The site on this heme oxygenase posed a mixed chemical problem. Greasy and aromatic side chains lay along its helices, with arginines set among and around them. A binder had to cover the greasy part with matching bulk, yet meet the positive charges and polar groups without burying them unpaired. The target was heme oxygenase from Hyphomonadaceae, and the binder was a 63-residue minibinder.

Target: MDIVDTIRQDLRVKTADNHGRVDELISRHDLTRPEGLAAFLAINHLAYTSISRHLRPHSGFTLPRLSLDEIEADLASLGAGLPTWHAEPDMETAHPIGIIYVIAGSRLGGTVLHARWQQTDDSNVRLAGRFLSQMTDRSCWTDFLLQVSNARISQSEFIDIVESAKCCFSIFEAACHDVTRKFAYDPPQPRN
Starting binder: MRRFTDEDFALLRALIELAYRAGDEESDRYYEIAMRMPEDRDRPRTPEERARLRRIIEEGRRR

Modelled complex:
């Protein structure tokens, strides 16, 4: 087993519980309905905004493009405003490899989400697929593997990578709760 | 009918899980198969096509 497969498999095992919790929370939103798609988009907007504030340029690594423009265009197509954090968590550890792993892994899972979205009969939902179309890009995962193969990762650096991936998943988890809490606590809106 | 069935989603999810778990070259193969499932050619997937996908998944899980 080469060094890339060892690092990737250890990272996957050590973050599996975090990944599973986020997947479960995301799966609660029906992407074929306007409200479910808007919630999904809001979750990712909150998470990407938070991640972007904690990332710094790093000469050794190429960060994936966060698709904020696509998310914002899709939210606008749904008539939704931009989300704001109620309780944004701190990102204590921000190693690029850990963050890239979470983003790149989400792009693999995006294929399933895109297929679910495609089943919609709602014309407004159909017009809001820009972000999900970006998520079907496997090149992000290939780039992650290449960057790991080129890095000389020490034991202490690998610990930071694992913790950074966990923090990144925790940001997504917190975003899921923030969006759910907002809908649950908002008063009924007047009818137009 | 052009819609994904529940079985189609289960097969797609299983292929993506294999792509996520597999080594570099095998990951590419599972992902390419998965990417072709949503591509719409205006016909339902046949039982033979589904059986082939099930065999691929079963073989991948044994590794």
């Amino acid at each position: 087993m080469d060094i890339v497969d060892t690092i990737r498999q250890d990272l996957r095992v050590k973050t599996a519980d975090n990944h599973g919790r986020v997947d479960e929370l995301i799966s609660r939103h029906d992407l074929t309905r306007p409200e479910g798609l808007a919630a999904f988009l809001a979750i990712n907007h909150l998470a990407y905004t938070s991640i972007s504030r904690h990332l710094r340029p790093h000469s050794g690594f190429t960060l994936p493009r966060l698709s904020l423009d696509e998310i914002e265009a899709d939210l606008a197509s749904l008539g939704a405003g931009l989300p704001t954090w109620h309780a944004e968590p701190d990102m204590e550890t921000a190693h690029p490899i850990g963050i890239i792993y979470v983003i790149a892994g989400s792009r693999l899972g995006g294929t399933v989400l895109h297929a679910r979205w495609q089943q919609t009969d709602d014309s407004n939902v159909r017009l809001a697929g820009r972000f999900l179309s970006q998520m079907t890009d496997r090149s992000c995962w290939t780039d992650f593997l290449l960057q790991v193969s080129n890095a000389r990762i020490s034991q202490s650096e690998f610990i930071d990578i694992v913790e950074s991936a966990k923090c990144c998943f925790s940001i997504f988890e917190a975003a899921c709760h923030d969006v759910t809490r907002k809908f649950a606590y908002d008063p009924p809106q007047p009818r137009n | 009918m052009r819609r994904f069935t529940d079985e189609d989603f289960a097969l797609l999810r299983a292929l993506i899980e294999l792509a996520y778990r597999a080594g570099d070259e095998e990951s590419d193969r599972y992902y390419e198969i998965a990417m072709r499932m949503p591509e719409d050619r205006d016909r339902p997937r046949t039982p033979e096509e589904r059986a082939r996908l099930r065999r691929i998944i079963e073989e991948g899980r044994r590794r």

Nothing here was measured: the structures were modelled, and each change in binding is a structure prediction model's judgement of the interface.

In the starting model, binder helix 1 set Phe9, Leu12, Ile16 and Tyr20 against target residues including Leu108, Val112, Ala115 and Trp141. Binder helix 2 brought Ser27 and Asp28 to target Arg138, and Tyr31 to target Leu108 and Thr111. This design was the first reference, the design each trial was compared with. It was replaced only when a trial was predicted to do better.

## Trial 1: Ile16Pro

The swap Ile16Pro, in the middle of binder helix 1, was predicted to be severely damaging, so the reference stayed. Ile16 had packed against target Leu108, Thr111 and Val112. With Pro16 the model gave no placement it could trust, so new contacts could not be read. Proline disfavors the interior of a helix, which probably explains the loss.

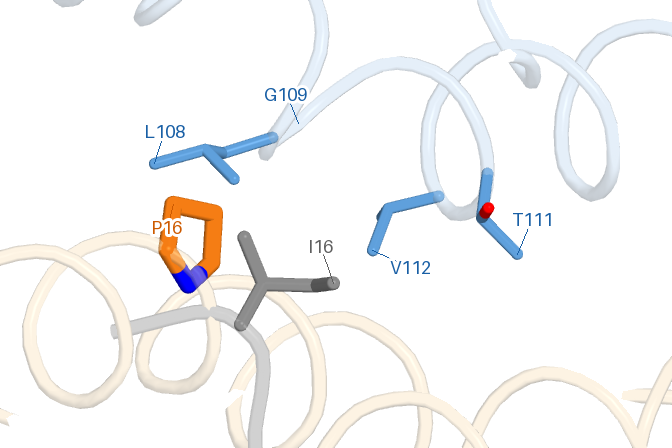
Close-up of Ile16Pro, with the old side chain gray, the new one orange, and target Leu108, Gly109, Thr111 and Val112 blue. Here and below, any dashes link polar atoms that lie close in one sampled model; the discussion ignores those that don't recur across predictions.

## Trial 2: Gly23Pro/Ser27Gln

Gly23Pro, in the loop between the binder's helices, was paired with Ser27Gln at the start of helix 2. The pair was predicted to be advantageous and became the reference. Pro23 made only slight contact with target Asp5, Arg8 and Gln9, much as Gly23 had. Gln27 kept the hydrogen bond to target Arg138 and added one to Trp141. Proline may have stiffened the loop, but this trial could not separate the two swaps.

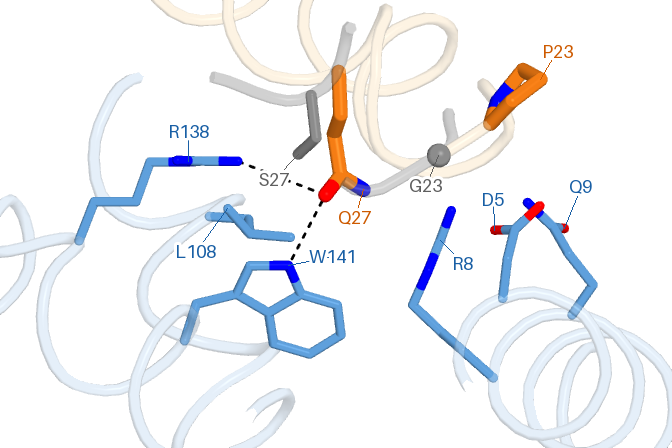
Close-up of Gly23Pro/Ser27Gln, with target Asp5, Arg8, Gln9, Leu108, Arg138 and Trp141.

## Trial 3: Arg21Asn/Gln27Leu

Arg21Asn, near the end of binder helix 1, was joined with Gln27Leu. Together they were predicted to be damaging, and the reference stayed. Asn21 relieved a clash of like charges with target Arg12 and hydrogen-bonded to it. Leu27 still packed against target Trp141 but lost the hydrogen bonds to Arg138 and Trp141. A greasy side chain cannot satisfy an arginine, a likely part of the cost, though the swaps were not tested apart.

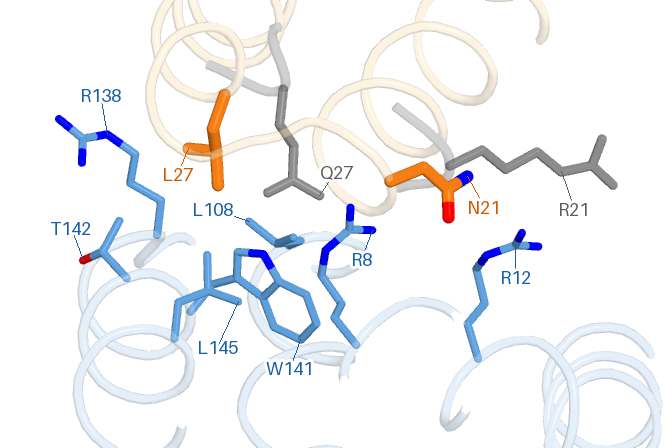
Close-up of Arg21Asn/Gln27Leu, with target Arg8, Arg12, Leu108, Arg138, Trp141, Thr142 and Leu145.

## Trial 4: Met35Ile

Met35Ile, on binder helix 2, was predicted to be tolerated, with essentially no change, and was not carried forward. Met35 had packed against target Thr111, while the shorter Ile35 only grazed it. That contact apparently carried little weight.

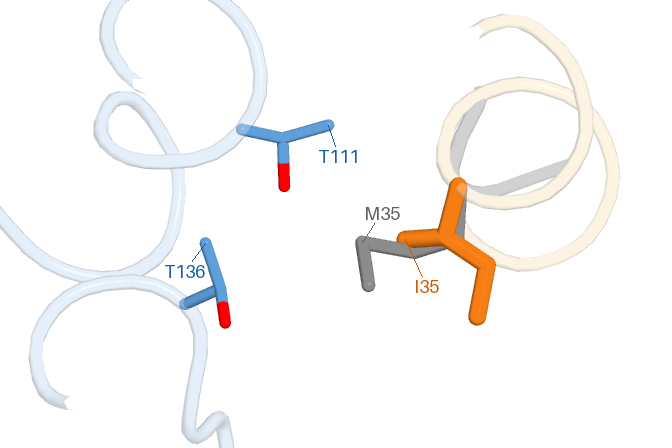
Close-up of Met35Ile, with target Thr111 and Thr136.

## Trial 5: Phe4Glu

Phe4Glu, in the loop ahead of binder helix 1, was predicted to be damaging, and the reference was kept. Phe4 had packed on target Gln119 and hydrogen-bonded to it through its own backbone. Glu4 kept the packing but lost that bond. Neighboring Arg3 gained a salt bridge with target Asp121, which did not make up the difference. Trading a greasy ring for a charge probably weakened this edge.

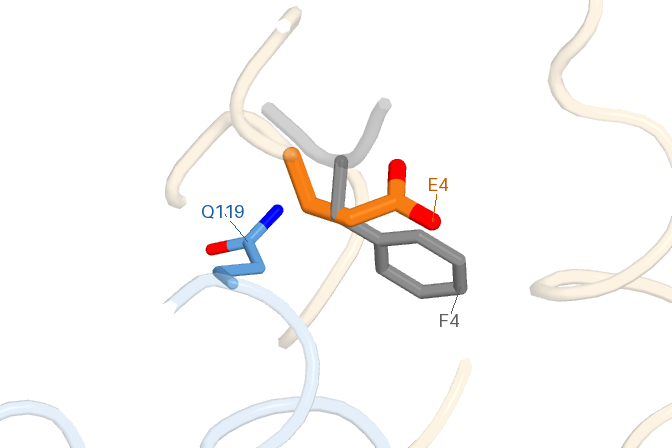
Close-up of Phe4Glu, with target Gln119.

## Trial 6: Leu11Phe

Leu11Phe, on binder helix 1, was predicted to be tolerated, and the reference did not change. Neither side chain had a steady contact with the target, which fits the flat result. A few contacts shifted elsewhere: Phe4 moved from target Gln119 to Ala115, and Tyr31 lost its hydrogen bond to Thr111.

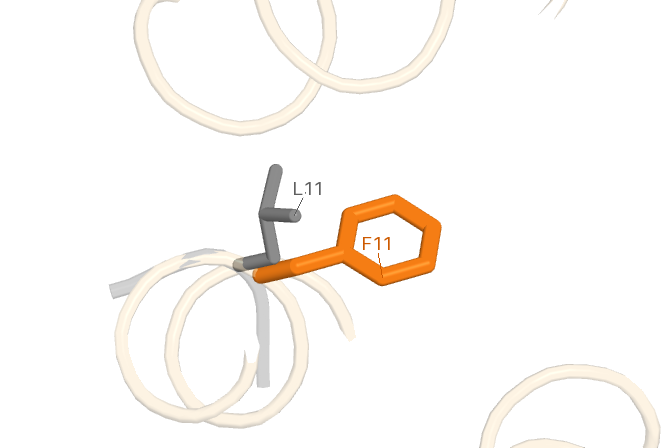
Close-up of Leu11Phe, where no target residue was close enough to be drawn.

## Trial 7: Phe9Glu/Tyr31Trp

Phe9Glu on binder helix 1 was combined with Tyr31Trp on helix 2. The pair was predicted to be damaging, so neither swap was kept. Phe9 had packed on target Ala115, Arg116 and Gln119. Glu9 formed a salt bridge with Arg116 but gave up packing on the other two. Trp31 still covered target Leu108 and Arg138, yet lost tyrosine's hydrogen bonds to Thr111 and the backbone of Thr136. Either loss could have contributed.

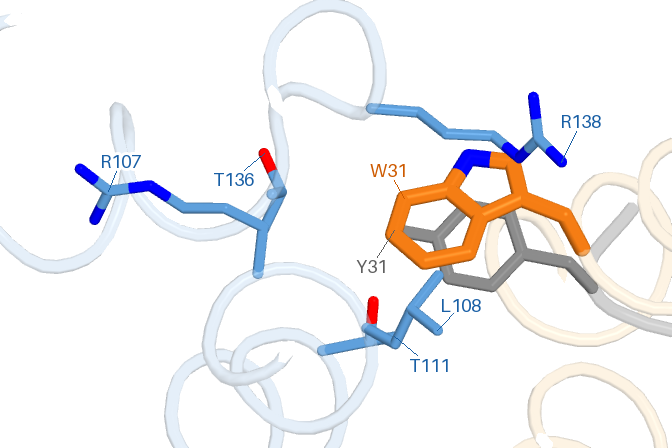
Close-up of Tyr31Trp from this pair, with target Arg107, Leu108, Thr111, Thr136 and Arg138.

## Trial 8: Arg2Met/Arg3Lys

Arg2Met and Arg3Lys, both in the binder's leading loop, were together predicted to be tolerated. The reference stood. Met2, like Arg2, only brushed target Gln119. Lys3 gained a hydrogen bond to the backbone of Gln119 and a salt bridge with Asp121. The contacts do not explain why these gains brought no predicted benefit.

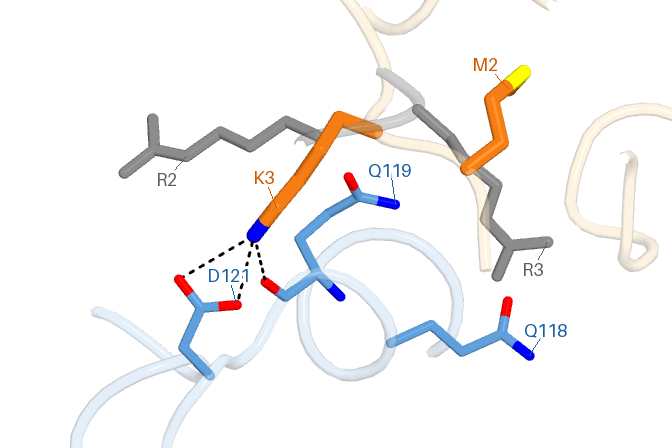
Close-up of Arg2Met/Arg3Lys, with target Gln118, Gln119 and Asp121.

## Trial 9: Arg3His/Leu12Phe

Arg3His in the leading loop and Leu12Phe on binder helix 1 made little predicted difference as a pair. They were tolerated but not adopted. His3 lost even the faint touch on target Gln119. Phe12 spread from Val112 onto Thr111 and Ala115 as well. Meanwhile Phe4 and Phe9 lost packing on Gln119, and Tyr20 lost packing on Tyr101, so gains and losses may have canceled.

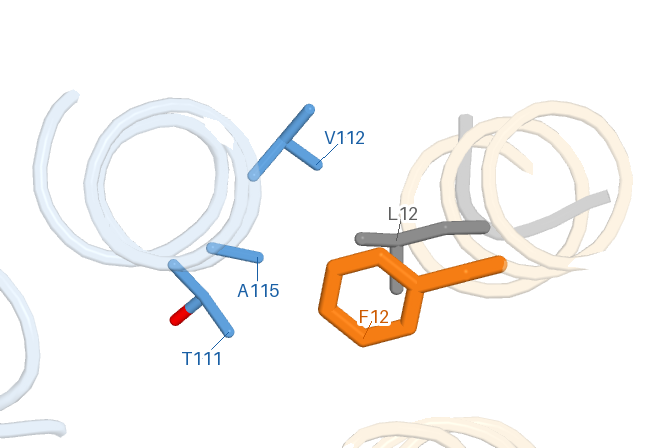
Close-up of Leu12Phe from this pair, with target Thr111, Val112 and Ala115.

## Trial 10: Pro23Ala/Tyr31Gln

Pro23Ala in the loop and Tyr31Gln on binder helix 2 were predicted to be severely damaging together, and the reference stayed. The model no longer placed the binder with confidence, so no new contacts could be compared. Tyr31 had packed on target Leu108 and Arg138 and hydrogen-bonded to Thr111 and the backbone of Thr136. Losing its aromatic ring is a plausible cause, but Pro23Ala may have shared in it.

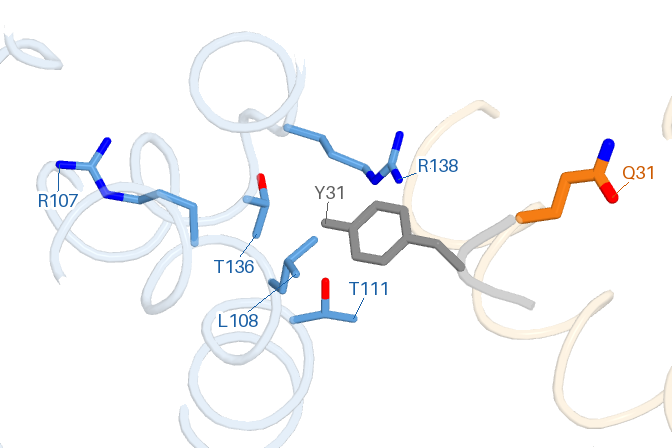
Close-up of Tyr31Gln from this pair, laid onto the earlier design's pose, with target Arg107, Leu108, Thr111, Thr136 and Arg138.

## Trial 11: Gln27Ser

Gln27Ser, at the start of binder helix 2, was predicted to be advantageous and became the new reference. Ser27 kept the hydrogen bond to target Arg138 and dropped the one to Trp141. Nearby, Asp24 gained a salt bridge with Arg138. The smaller side chain may have left room for that pairing.

The swap also restored the starting residue, so the new reference differed from the starting design only by Gly23Pro. That credits Pro23 itself with a predicted gain.

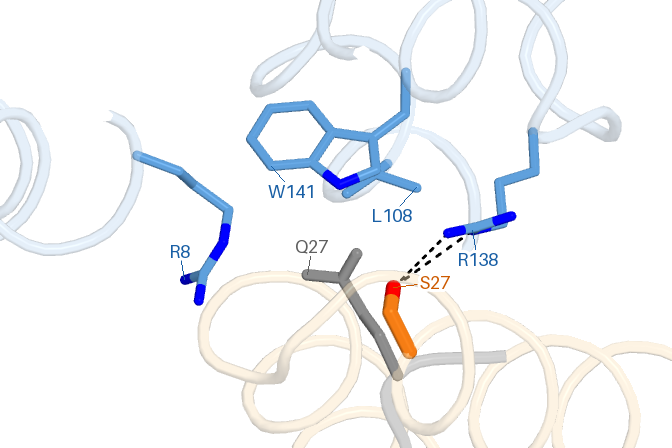
Close-up of Gln27Ser, with target Arg8, Leu108, Arg138 and Trp141.

## Trial 12: Ala19Leu/Tyr20Trp

Ala19Leu and Tyr20Trp, neighbors on binder helix 1, were predicted to be damaging together and were not carried forward. Leu19 gained packing on target Leu108. Trp20 covered the same six target residues as Tyr20, including Arg12, Tyr101 and Trp141, but lost the hydrogen bonds to His19 and Tyr101. Losing the tyrosine hydroxyl likely mattered, though Leu19 was not ruled out.

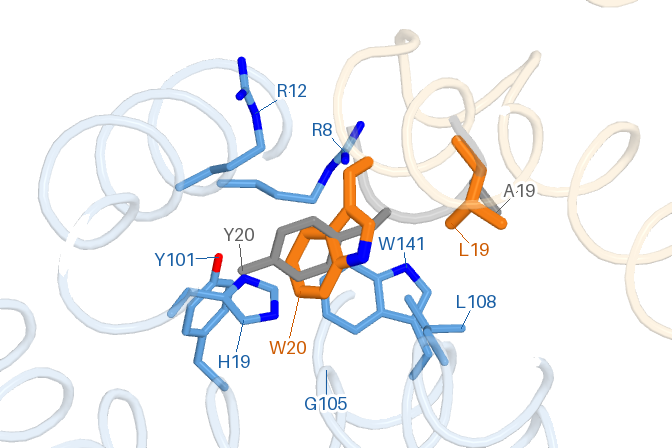
Close-up of Ala19Leu/Tyr20Trp, with target Arg8, Arg12, His19, Tyr101, Gly105, Leu108 and Trp141.

## Trial 13: Ser27Ala

Ser27Ala, again at the start of binder helix 2, was predicted to be damaging, and the reference kept its serine. Ser27 had hydrogen-bonded to target Arg138, which Ala27 barely reached. Asp28 also lost packing on Arg138, and Tyr31 lost its hydrogen bond to Thr111. As the only swap, it suggests that the serine hydroxyl was worth keeping.

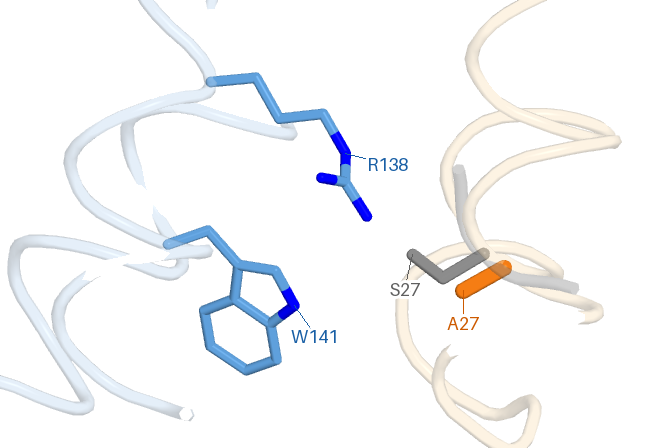
Close-up of Ser27Ala, with target Arg138 and Trp141.

## Trial 14: Phe4Glu/Ile16Thr/Arg21Asp

Phe4Glu in the leading loop joined Ile16Thr and Arg21Asp on binder helix 1. The trio was predicted to be damaging, and the reference remained. Glu4 traded packing on target Ala115 for packing on Gln119. Thr16 only skimmed Leu108, Thr111 and Val112, where Ile16 had packed. Asp21 turned a like-charge contact with Arg12 into a salt bridge. Lost greasy contact probably outweighed that gain, but the shares are unknown.

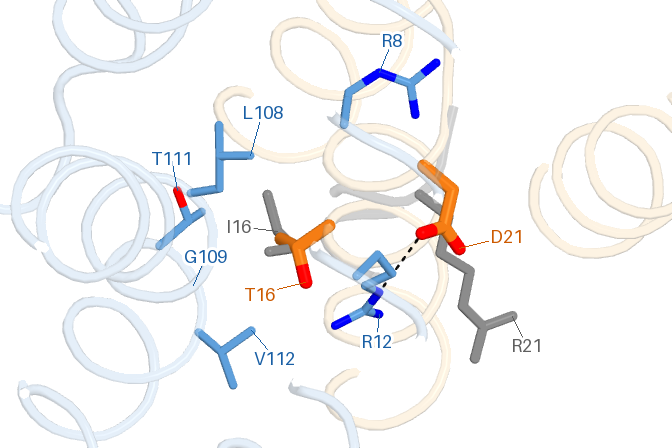
Close-up of Ile16Thr/Arg21Asp from this trio, with target Arg8, Arg12, Leu108, Gly109, Thr111 and Val112.

## Trial 15: Arg3Lys/Phe4Leu/Pro38Leu

Arg3Lys and Phe4Leu in the leading loop were combined with Pro38Leu on binder helix 2. The trio was predicted to be advantageous and became the reference. Lys3 kept the salt bridge with target Asp121. Leu4 kept its backbone hydrogen bond to Gln119 but lost packing on Ala115. Leu38 packed on Ala115, where Pro38 had no steady contact. That added greasy contact may have helped, but no single swap can be credited.

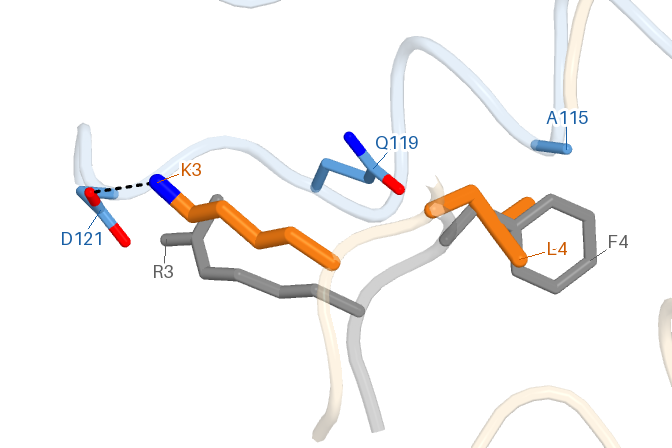
Close-up of Arg3Lys/Phe4Leu from this trio, with target Ala115, Gln119 and Asp121.

## The final design

The last reference was the best design overall, with a large predicted advantage over the start. It carried Arg3Lys, Phe4Leu, Gly23Pro and Pro38Leu.

Final binder: MRKLTDEDFALLRALIELAYRAPDEESDRYYEIAMRMLEDRDRPRTPEERARLRRIIEEGRRR

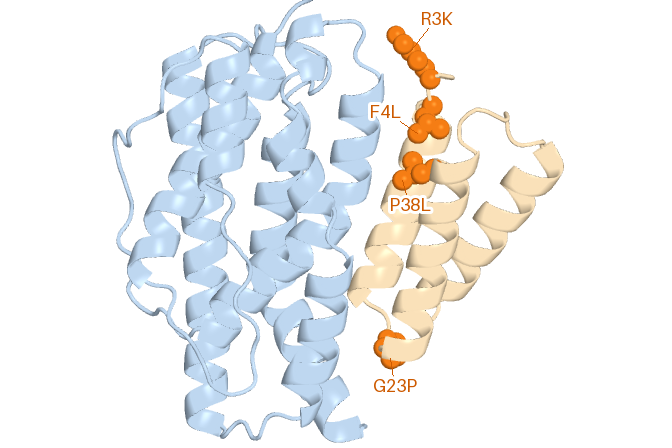
The whole final complex, target pale blue and binder pale orange, with the side chains that differ from the start as orange spheres.

## What this target wants from a binder

The predictions favored a greasy face on binder helix 1. Position 16 needed a helix-friendly, greasy side chain such as isoleucine: proline was severely damaging, and threonine was part of a damaging trio. Phe9 suited target Val112, Ala115 and Arg116, although its glutamate swap was tested only alongside another.

Two tyrosines appeared to do double duty, packing and hydrogen bonding. Tyr20 met target His19 and Tyr101, and Tyr31 met Thr111. Every replacement tried at either position fell in a damaging trial, always with a partner swap.

Around target Arg138, the predictions favored a small hydroxyl side chain at binder position 27, with Asp28 nearby for charge. Alanine was damaging there, and leucine was too in a pair. Proline was favored at position 23, in the loop, but not within helix 1.

At the binder's leading edge, glutamate at position 4 was best avoided, while leucine was compatible with the best design. Lysine at position 3 could pair with target Asp121, though its own benefit was never isolated. Positions 11 and 35 tolerated the swaps tried, so they offered little to gain.